# Substitutions in a minibinder against phosphoglycerate mutase

The starting design was a 64-residue minibinder with two helices joined by a short loop. It lay against a largely hydrophobic patch of phosphoglycerate mutase from Bacillus weihaiensis.

Target sequence: MEISFIRHGRSTWTNQHKITASELRTWILQYDQSGIITEAPVPVASKTKAIKASLLVTSDLLRSISSATHLSGRAPDVAEGLFREVEIPAPPTLFNRIRLRPGTWLILMRIAWLFGYSNHCESKVAATKRAIAAAELLVEFAEEHQSITLIGHGIFNKLIAKELLKRGWQNEKKHSTKHWACVSYVRRSE

Starting binder sequence: MSADEELAEELRRARSEFTRALERLERRGGHGEGDREEIERFRRFARIIDRVYRRFLEEHEARR

Predicted structure:
Amino acid sequence: MEISFIRHGRSTWTNQHKITASELRTWILQYDQSGIITEAPVPVASKTKAIKASLLVTSDLLRSISSATHLSGRAPDVAEGLFREVEIPAPPTLFNRIRLRPGTWLILMRIAWLFGYSNHCESKVAATKRAIAAAELLVEFAEEHQSITLIGHGIFNKLIAKELLKRGWQNEKKHSTKHWACVSYVRRSE
Amino acid sequence: MSADEELAEELRRARSEFTRALERLERRGGHGEGDREEIERFRRFARIIDRVYRRFLEEHEARR
Repeated sequence: MEISFIRHGRSTWTNQHKITASELRTWILQYDQSGIITEAPVPVASKTKAIKASLLVTSDLLRSISSATHLSGRAPDVAEGLFREVEIPAPPTLFNRIRLRPGTWLILMRIAWLFGYSNHCESKVAATKRAIAAAELLVEFAEEHQSITLIGHGIFNKLIAKELLKRGWQNEKKHSTKHWACVSYVRRSE
Repeated sequence: MSADEELAEELRRARSEFTRALERLERRGGHGEGDREEIERFRRFARIIDRVYRRFLEEHEARR
């Protein structure tokens, strides 16, 4: 049995005009509604894995779905919110006095989240529970279909992979966070 | 550019931009007691960002 993780391609949503903390949510909604840049080369190994997958899985976010279609030429077999990227907490209203590029907001809020800040978003504990549920579902898919490929998201894919390792799955390559990078986990069928 | 080099650059830009924005806010004046408490919370967060950046650089250096 094999479960492969691929990180989606780069987003077409590239607006970097400075915004306030309160404008970040709207920026993220546009990001979530945007597809991927298709002109960049895709690693052959990642394309091959997606084409050969018995079950092709994505989140329900357009960048994930579009990436699966771009790699394989077909729609995903499963597209579920369960596989979404970890959420970005809402910045405190104190930060409405400053304007920063959206990329800067994302970095700041992910760091805050790592230190336990979860304003209007799932906590680290909640994200771990979701990763457990996602890992269990992917294992069920692998038991039925043998070869699963998830075209997912950088942080959440790593959280799922951690849960697979706890369940006796093994990988031969270091997990990469590059767009399109593929990492596979294997376990014997029983 | 590697994924680690890309992330390092993003962290550097985020740290620098936030620090400059906070400095501009502090220089504008007109700070009451509530404003001073808010500015101190911003300073604490800025120190956390700096620590994350420094730790990332140390880990990146150690890998080489």

Binder F18 in the first helix, with F42, F45, I48, I49 and V52 in the second, covered target L94, F95, I98, L108, I111, A112 and F115. Salt bridges bordered the patch, linking binder E17 to target R101 and binder D35 and E38 to target R97. All structures and effects described here came from computational prediction, not measurement.

## 1. Positions 35, 38 and 42

Substituting D to E at position 35, E to Q at position 38 and F to A at position 42 improved the modelled interface. In the binder's second helix, E35 kept the salt bridge to target R97, while Q38 lost it but stayed against target L94. The small A42 touched target F95 and no longer reached L94. Binder L25 now met target L94, and binder H31 hydrogen-bonded to target R97, so removing the ring may have let the loop end settle closer. All three substitutions were carried forward.

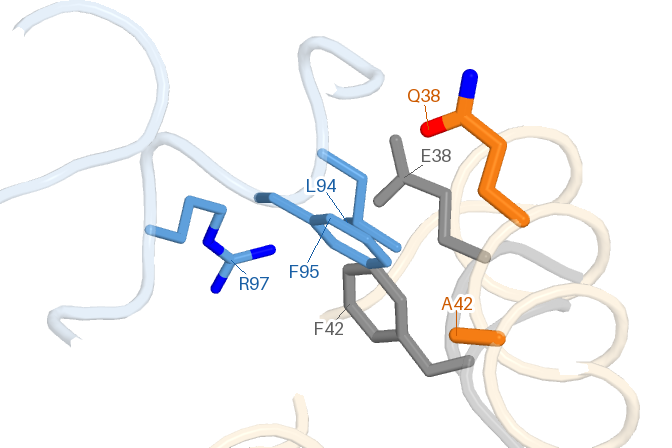
F to A at position 42 and E to Q at position 38, with old side chains in gray, new ones in orange and target L94, F95 and R97 in blue. These views use one predicted model apiece and draw its polar contacts as dashes; the text counts only contacts that most of the models share.

## 2. Positions 10, 21 and 25

Together, E to N at position 10, A to M at position 21 and L to M at position 25 were predicted to destabilize the complex severely. Along the first helix, N10 lost target I107, M21 moved from target I98 to L94 and F95, and M25 retained only L94. The binder shifted, drawing its A14 away from target T104 and I107. Methionine may have been too long for the space alanine had occupied.

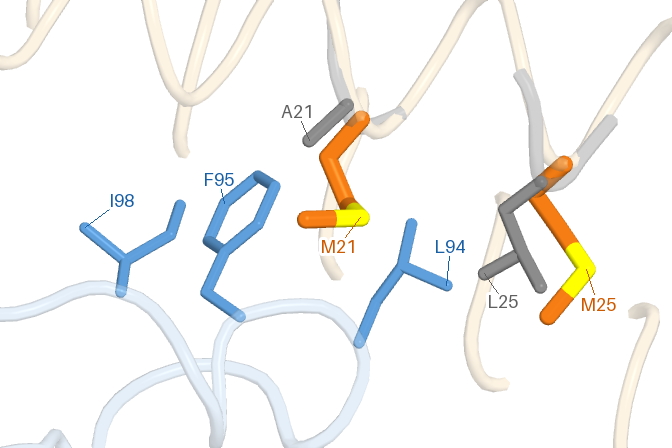
L to M at position 25 and A to M at position 21 near target L94, F95 and I98, with the old binder overlaid on the new pose.

## 3. Positions 17 and 45

A variant with E to D at position 17 and F to W at position 45 underperformed in silico. Binder D17 preserved the polar bonds to target R101 and T104 and added a salt bridge to target K18. Binder W45 reached target P92, F95, M109 and Y117 but left L108. Near the loop, binder L25 lost target L94 and binder H31 lost its bond to target R97, losses that perhaps outweighed the gains.

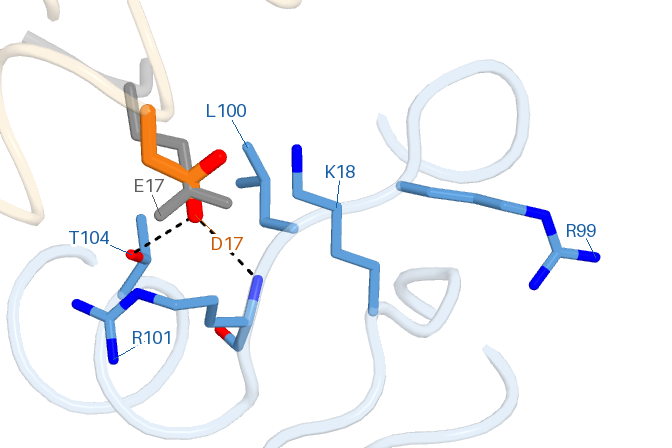
E to D at position 17 beside target K18, R99, L100, R101 and T104.

## 4. Positions 28, 31 and 60

With R to M at position 28, H to L at position 31 and H to I at position 60, the design came out ahead in the prediction. Local contacts did not explain why: positions 28 and 60 had no consistent partner before or after, and loop residue 31 exchanged its hydrogen bond with target R97 for a glancing contact. Elsewhere, binder A3, E35 and F45 gained packing against target K178, L94 and I111, respectively. This became the best design so far.

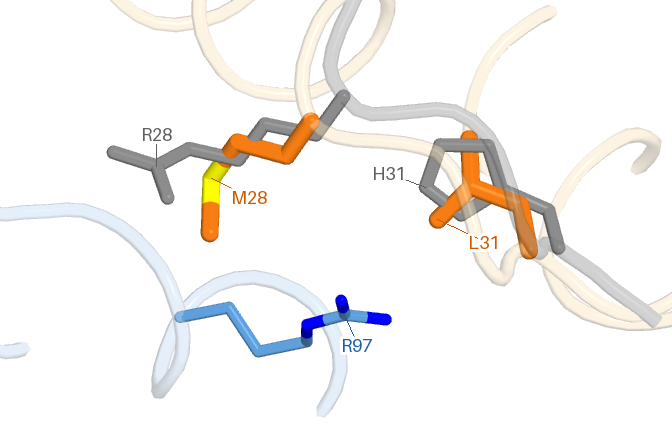
H to L at position 31 and R to M at position 28, shown with target R97.

## 5. Positions 31 and 39

Changing L to Y at position 31 and I to L at position 39 was predicted to stabilize the complex. Binder Y31 lay against target L94 and R97, and binder L39 rested on L94, which isoleucine had only grazed. Binder Q38 also gained a hydrogen bond to the L94 backbone. Fuller burial of this target leucine plausibly helped, as may the flat ring beside the arginine. Both substitutions were kept.

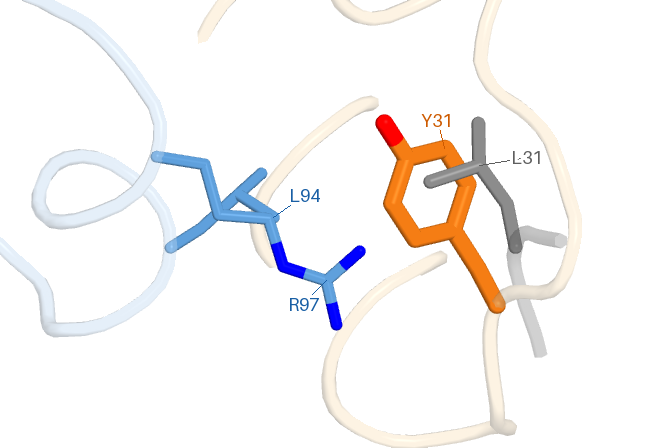
L to Y at position 31 beside target L94 and R97.

## 6. Positions 3, 13 and 25

After A to L at position 3, R to Q at position 13 and L to I at position 25, the modelled interface deteriorated. Binder L3 still met target K178, and binder I25 still met target L94, R97 and I98. Binder Q13 removed a positive charge near target R101 but also gave up most of the packing there, and binder E10 lost its salt bridge to R101. The arginine may have contributed despite its charge, or the branched isoleucine may have fitted less well.

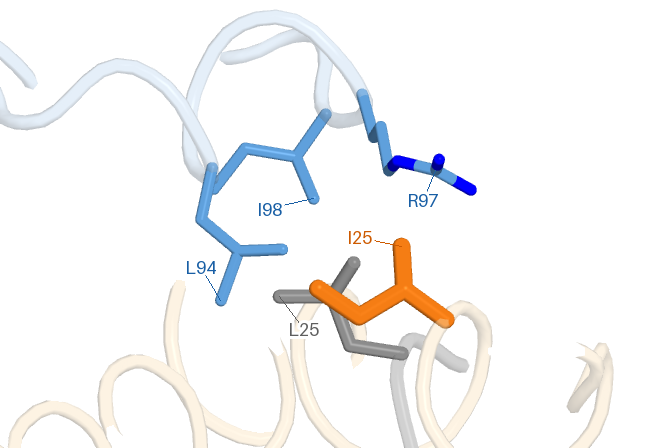
L to I at position 25 among target L94, R97 and I98.

## 7. Positions 3, 19 and 31

Combining A to P at position 3, T to F at position 19 and Y to L at position 31 left the prediction essentially unchanged. Binder P3 stayed on target K178, and position 19 remained outside the interface. Binder L31 held target R97 but lost L94, possibly offset by new contacts from binder L25 to target F95 and binder M28 to R97. The step 5 design remained the best so far.

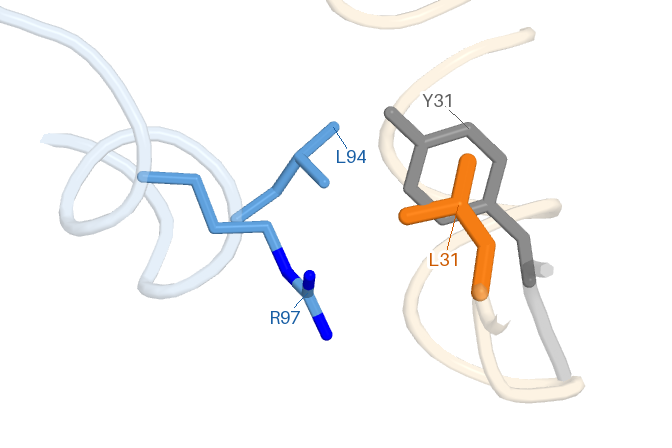
Y to L at position 31 beside target L94 and R97.

## 8. Positions 11, 13 and 25

The design bearing L to V at position 11, R to P at position 13 and L to F at position 25 was expected to be a much weaker binder. Although binder V11 settled on target I111, binder P13 lost target R101 and binder F25 lost target L94 and I98. The pose moved, separating binder A21 from I98 as well. Proline lacks the backbone hydrogen-bond donor a helix needs and probably distorted the first helix, though the bulky phenylalanine could also have interfered.

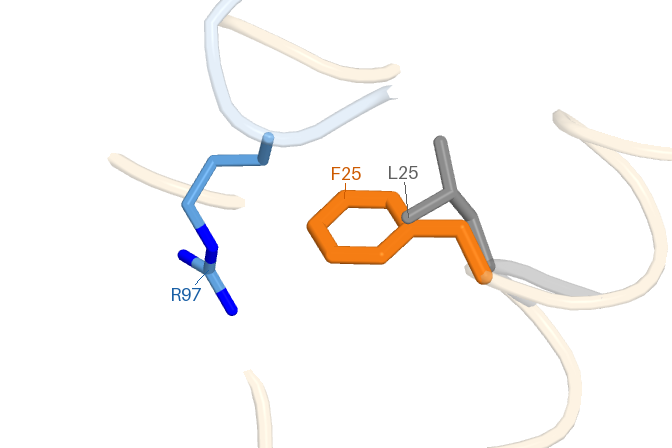
L to F at position 25 near target R97, with the old binder overlaid on the new pose.

## 9. Positions 24 and 57

Substituting R to E at position 24 and L to M at position 57 made no appreciable difference in silico. Binder residue 24 went from brushing target R99 to brushing I98, while residue 57 stayed clear of the target. Even a charge reversal seemed to matter little at this margin. Neither substitution was retained.

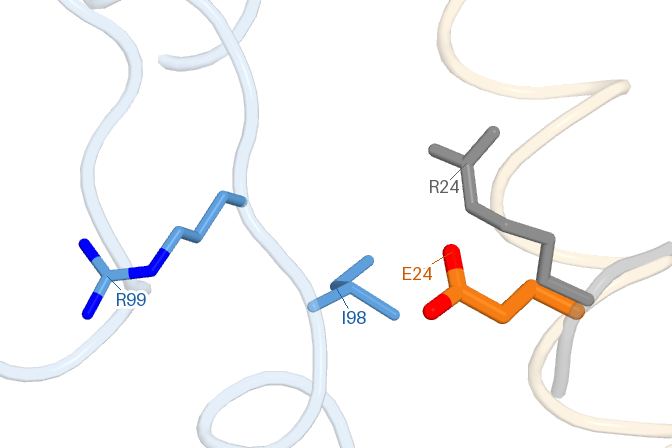
R to E at position 24 near target I98 and R99.

## 10. Positions 18 and 49

With F to L at position 18 and I to P at position 49, the design came out behind the best so far in the prediction. Binder L18 maintained contact with target F95 and L108, whereas binder P49 lost the packing on target L108 and I111. The binder repositioned, and its V52 also left I111. Proline may have both removed useful hydrophobic surface and bent the second helix.

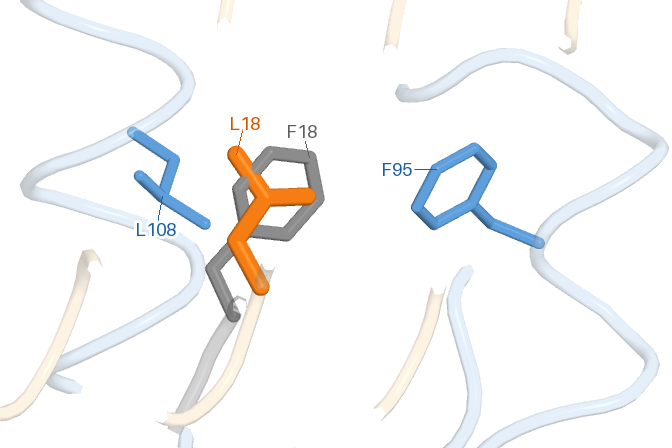
F to L at position 18 beside target F95 and L108.

## 11. Positions 6 and 18

Pairing E to A at position 6 with F to L at position 18 produced a design level with the best so far in the prediction. Binder A6 lost the salt bridge to target R10, and binder L18 again met target F95 and L108. The result suggested that this bridge was dispensable and that proline was the likelier liability in step 10. The pair was not carried forward.

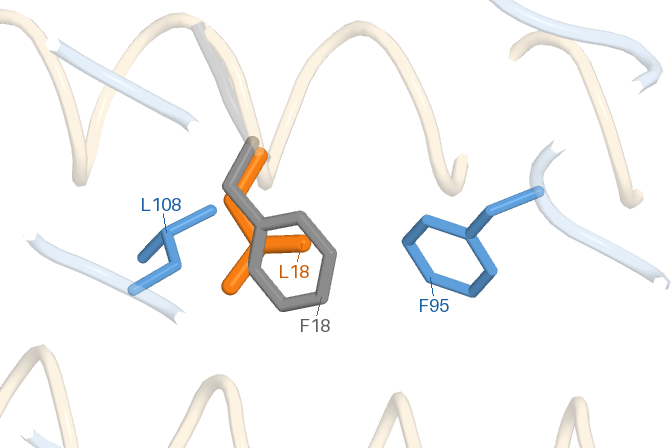
F to L at position 18, shown with target F95 and L108.

## 12. Positions 10, 31 and 42

Introducing E to D at position 10, Y to H at position 31 and A to Q at position 42 was predicted to destabilize the complex greatly. The variant could not be placed reliably, so its contacts were unknown. Previously, binder E10 had paired with target R101, binder Y31 had covered target L94 and R97, and binder A42 had faced target F95. A shorter acid, a smaller ring and a polar group at the hydrophobic patch could each have contributed.

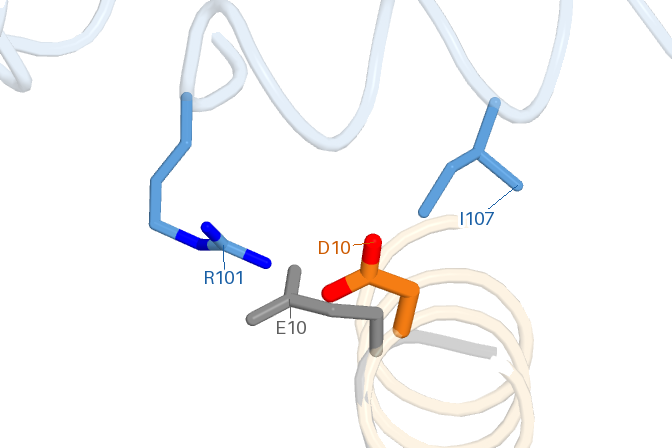
E to D at position 10 near target R101 and I107, with the variant overlaid on the earlier pose.

## 13. Positions 6, 31 and 38

The combination of E to D at position 6, Y to E at position 31 and Q to M at position 38 underperformed in silico. Binder D6 lost the bridge to target R10, and binder E31 left target L94 and R97 despite a charge complementary to the arginine. Binder M38 touched target L94 and F95 but lacked glutamine's hydrogen bonds to target T93 and the L94 backbone. Binder E10 and R13 also lost contacts with target R101, and new bonds near the binder's N-terminus apparently did not compensate.

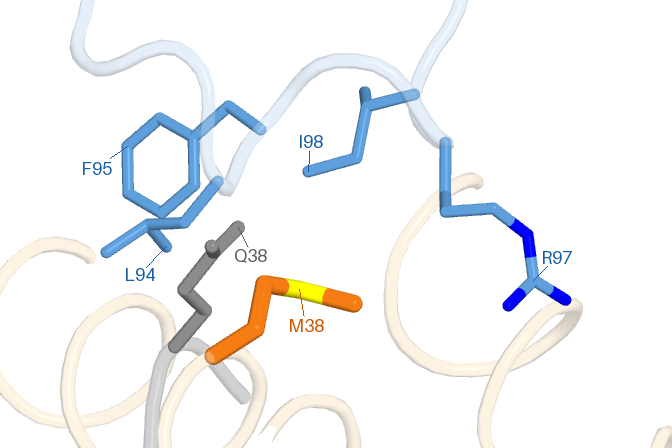
Q to M at position 38 near target L94, F95, R97 and I98, with the old binder overlaid on the new pose.

## 14. Positions 17 and 21

Following E to L at position 17 and A to F at position 21, the modelled interface deteriorated sharply. No dependable arrangement of the complex emerged. A leucine side chain could not reproduce the polar bonds of binder E17 to target R101 and T104, and phenylalanine may have crowded target I98. Crowding would agree with step 2, although neither step changed position 21 alone.

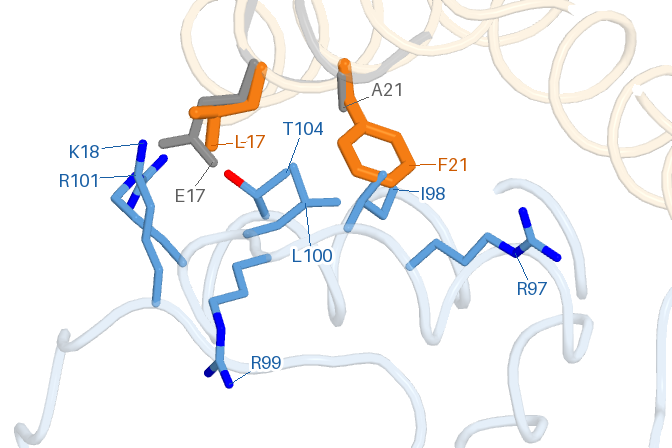
E to L at position 17 and A to F at position 21 near target I98, R101 and T104, with the variant overlaid on the earlier pose.

## 15. Positions 3 and 48

Changing A to Q at position 3 and I to L at position 48 had no clear effect on predicted stability. Binder Q3 remained against target K178 and binder L48 against target F115, suggesting some tolerance at both sites. The substitutions were not adopted.

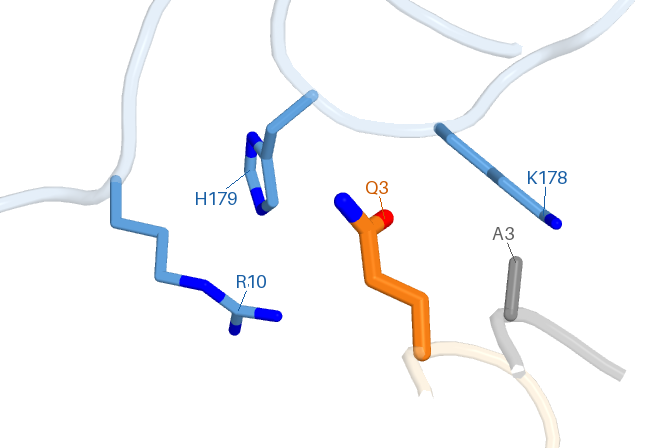
A to Q at position 3 near target R10, K178 and H179.

## The resulting design

The step 5 design was the best overall and far outperformed the start in silico. It differed from the starting binder by M28, Y31, E35, Q38, L39, A42 and I60, and its interface was predicted with confidence.

Final binder sequence: MSADEELAEELRRARSEFTRALERLERMGGYGEGEREQLERARRFARIIDRVYRRFLEEIEARR

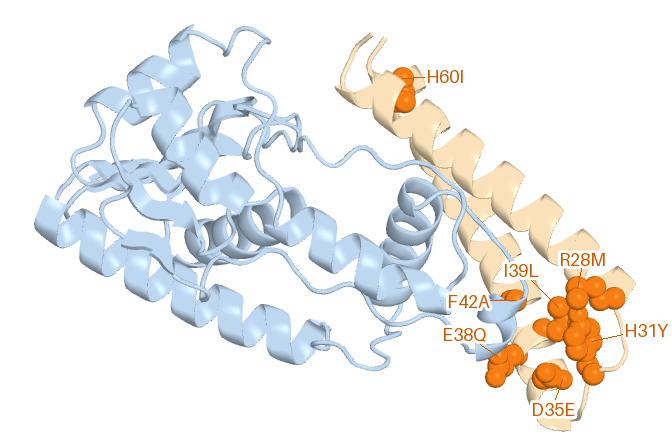
The whole final complex, with the target in pale blue, the binder in pale orange and side chains that differ from the start as orange spheres.

## What the target wants from a binder

The predictions favored a hydrophobic face, formed by binder F18, F45, I48, I49 and V52, over target F95, L108, I111, A112 and F115, with leucine apparently tolerated at positions 18 and 48. Around target L94 and R97, they favored leucines at binder positions 25 and 39, an acid at 35, a hydrogen-bonding glutamine at 38 and tyrosine or leucine at 31. Binder glutamates 10 and 17 complemented target R101, and small alanines at 14, 21 and 42 appeared to allow close approach.

Features to avoid were inferred from grouped substitutions. Designs fell behind in the prediction when they carried proline within a helix at binder position 13 or 49, bulky residues at 21, replacements for E17 or L25, or glutamate at 31. Binder positions 3, 19, 24 and 57 appeared comparatively free to vary.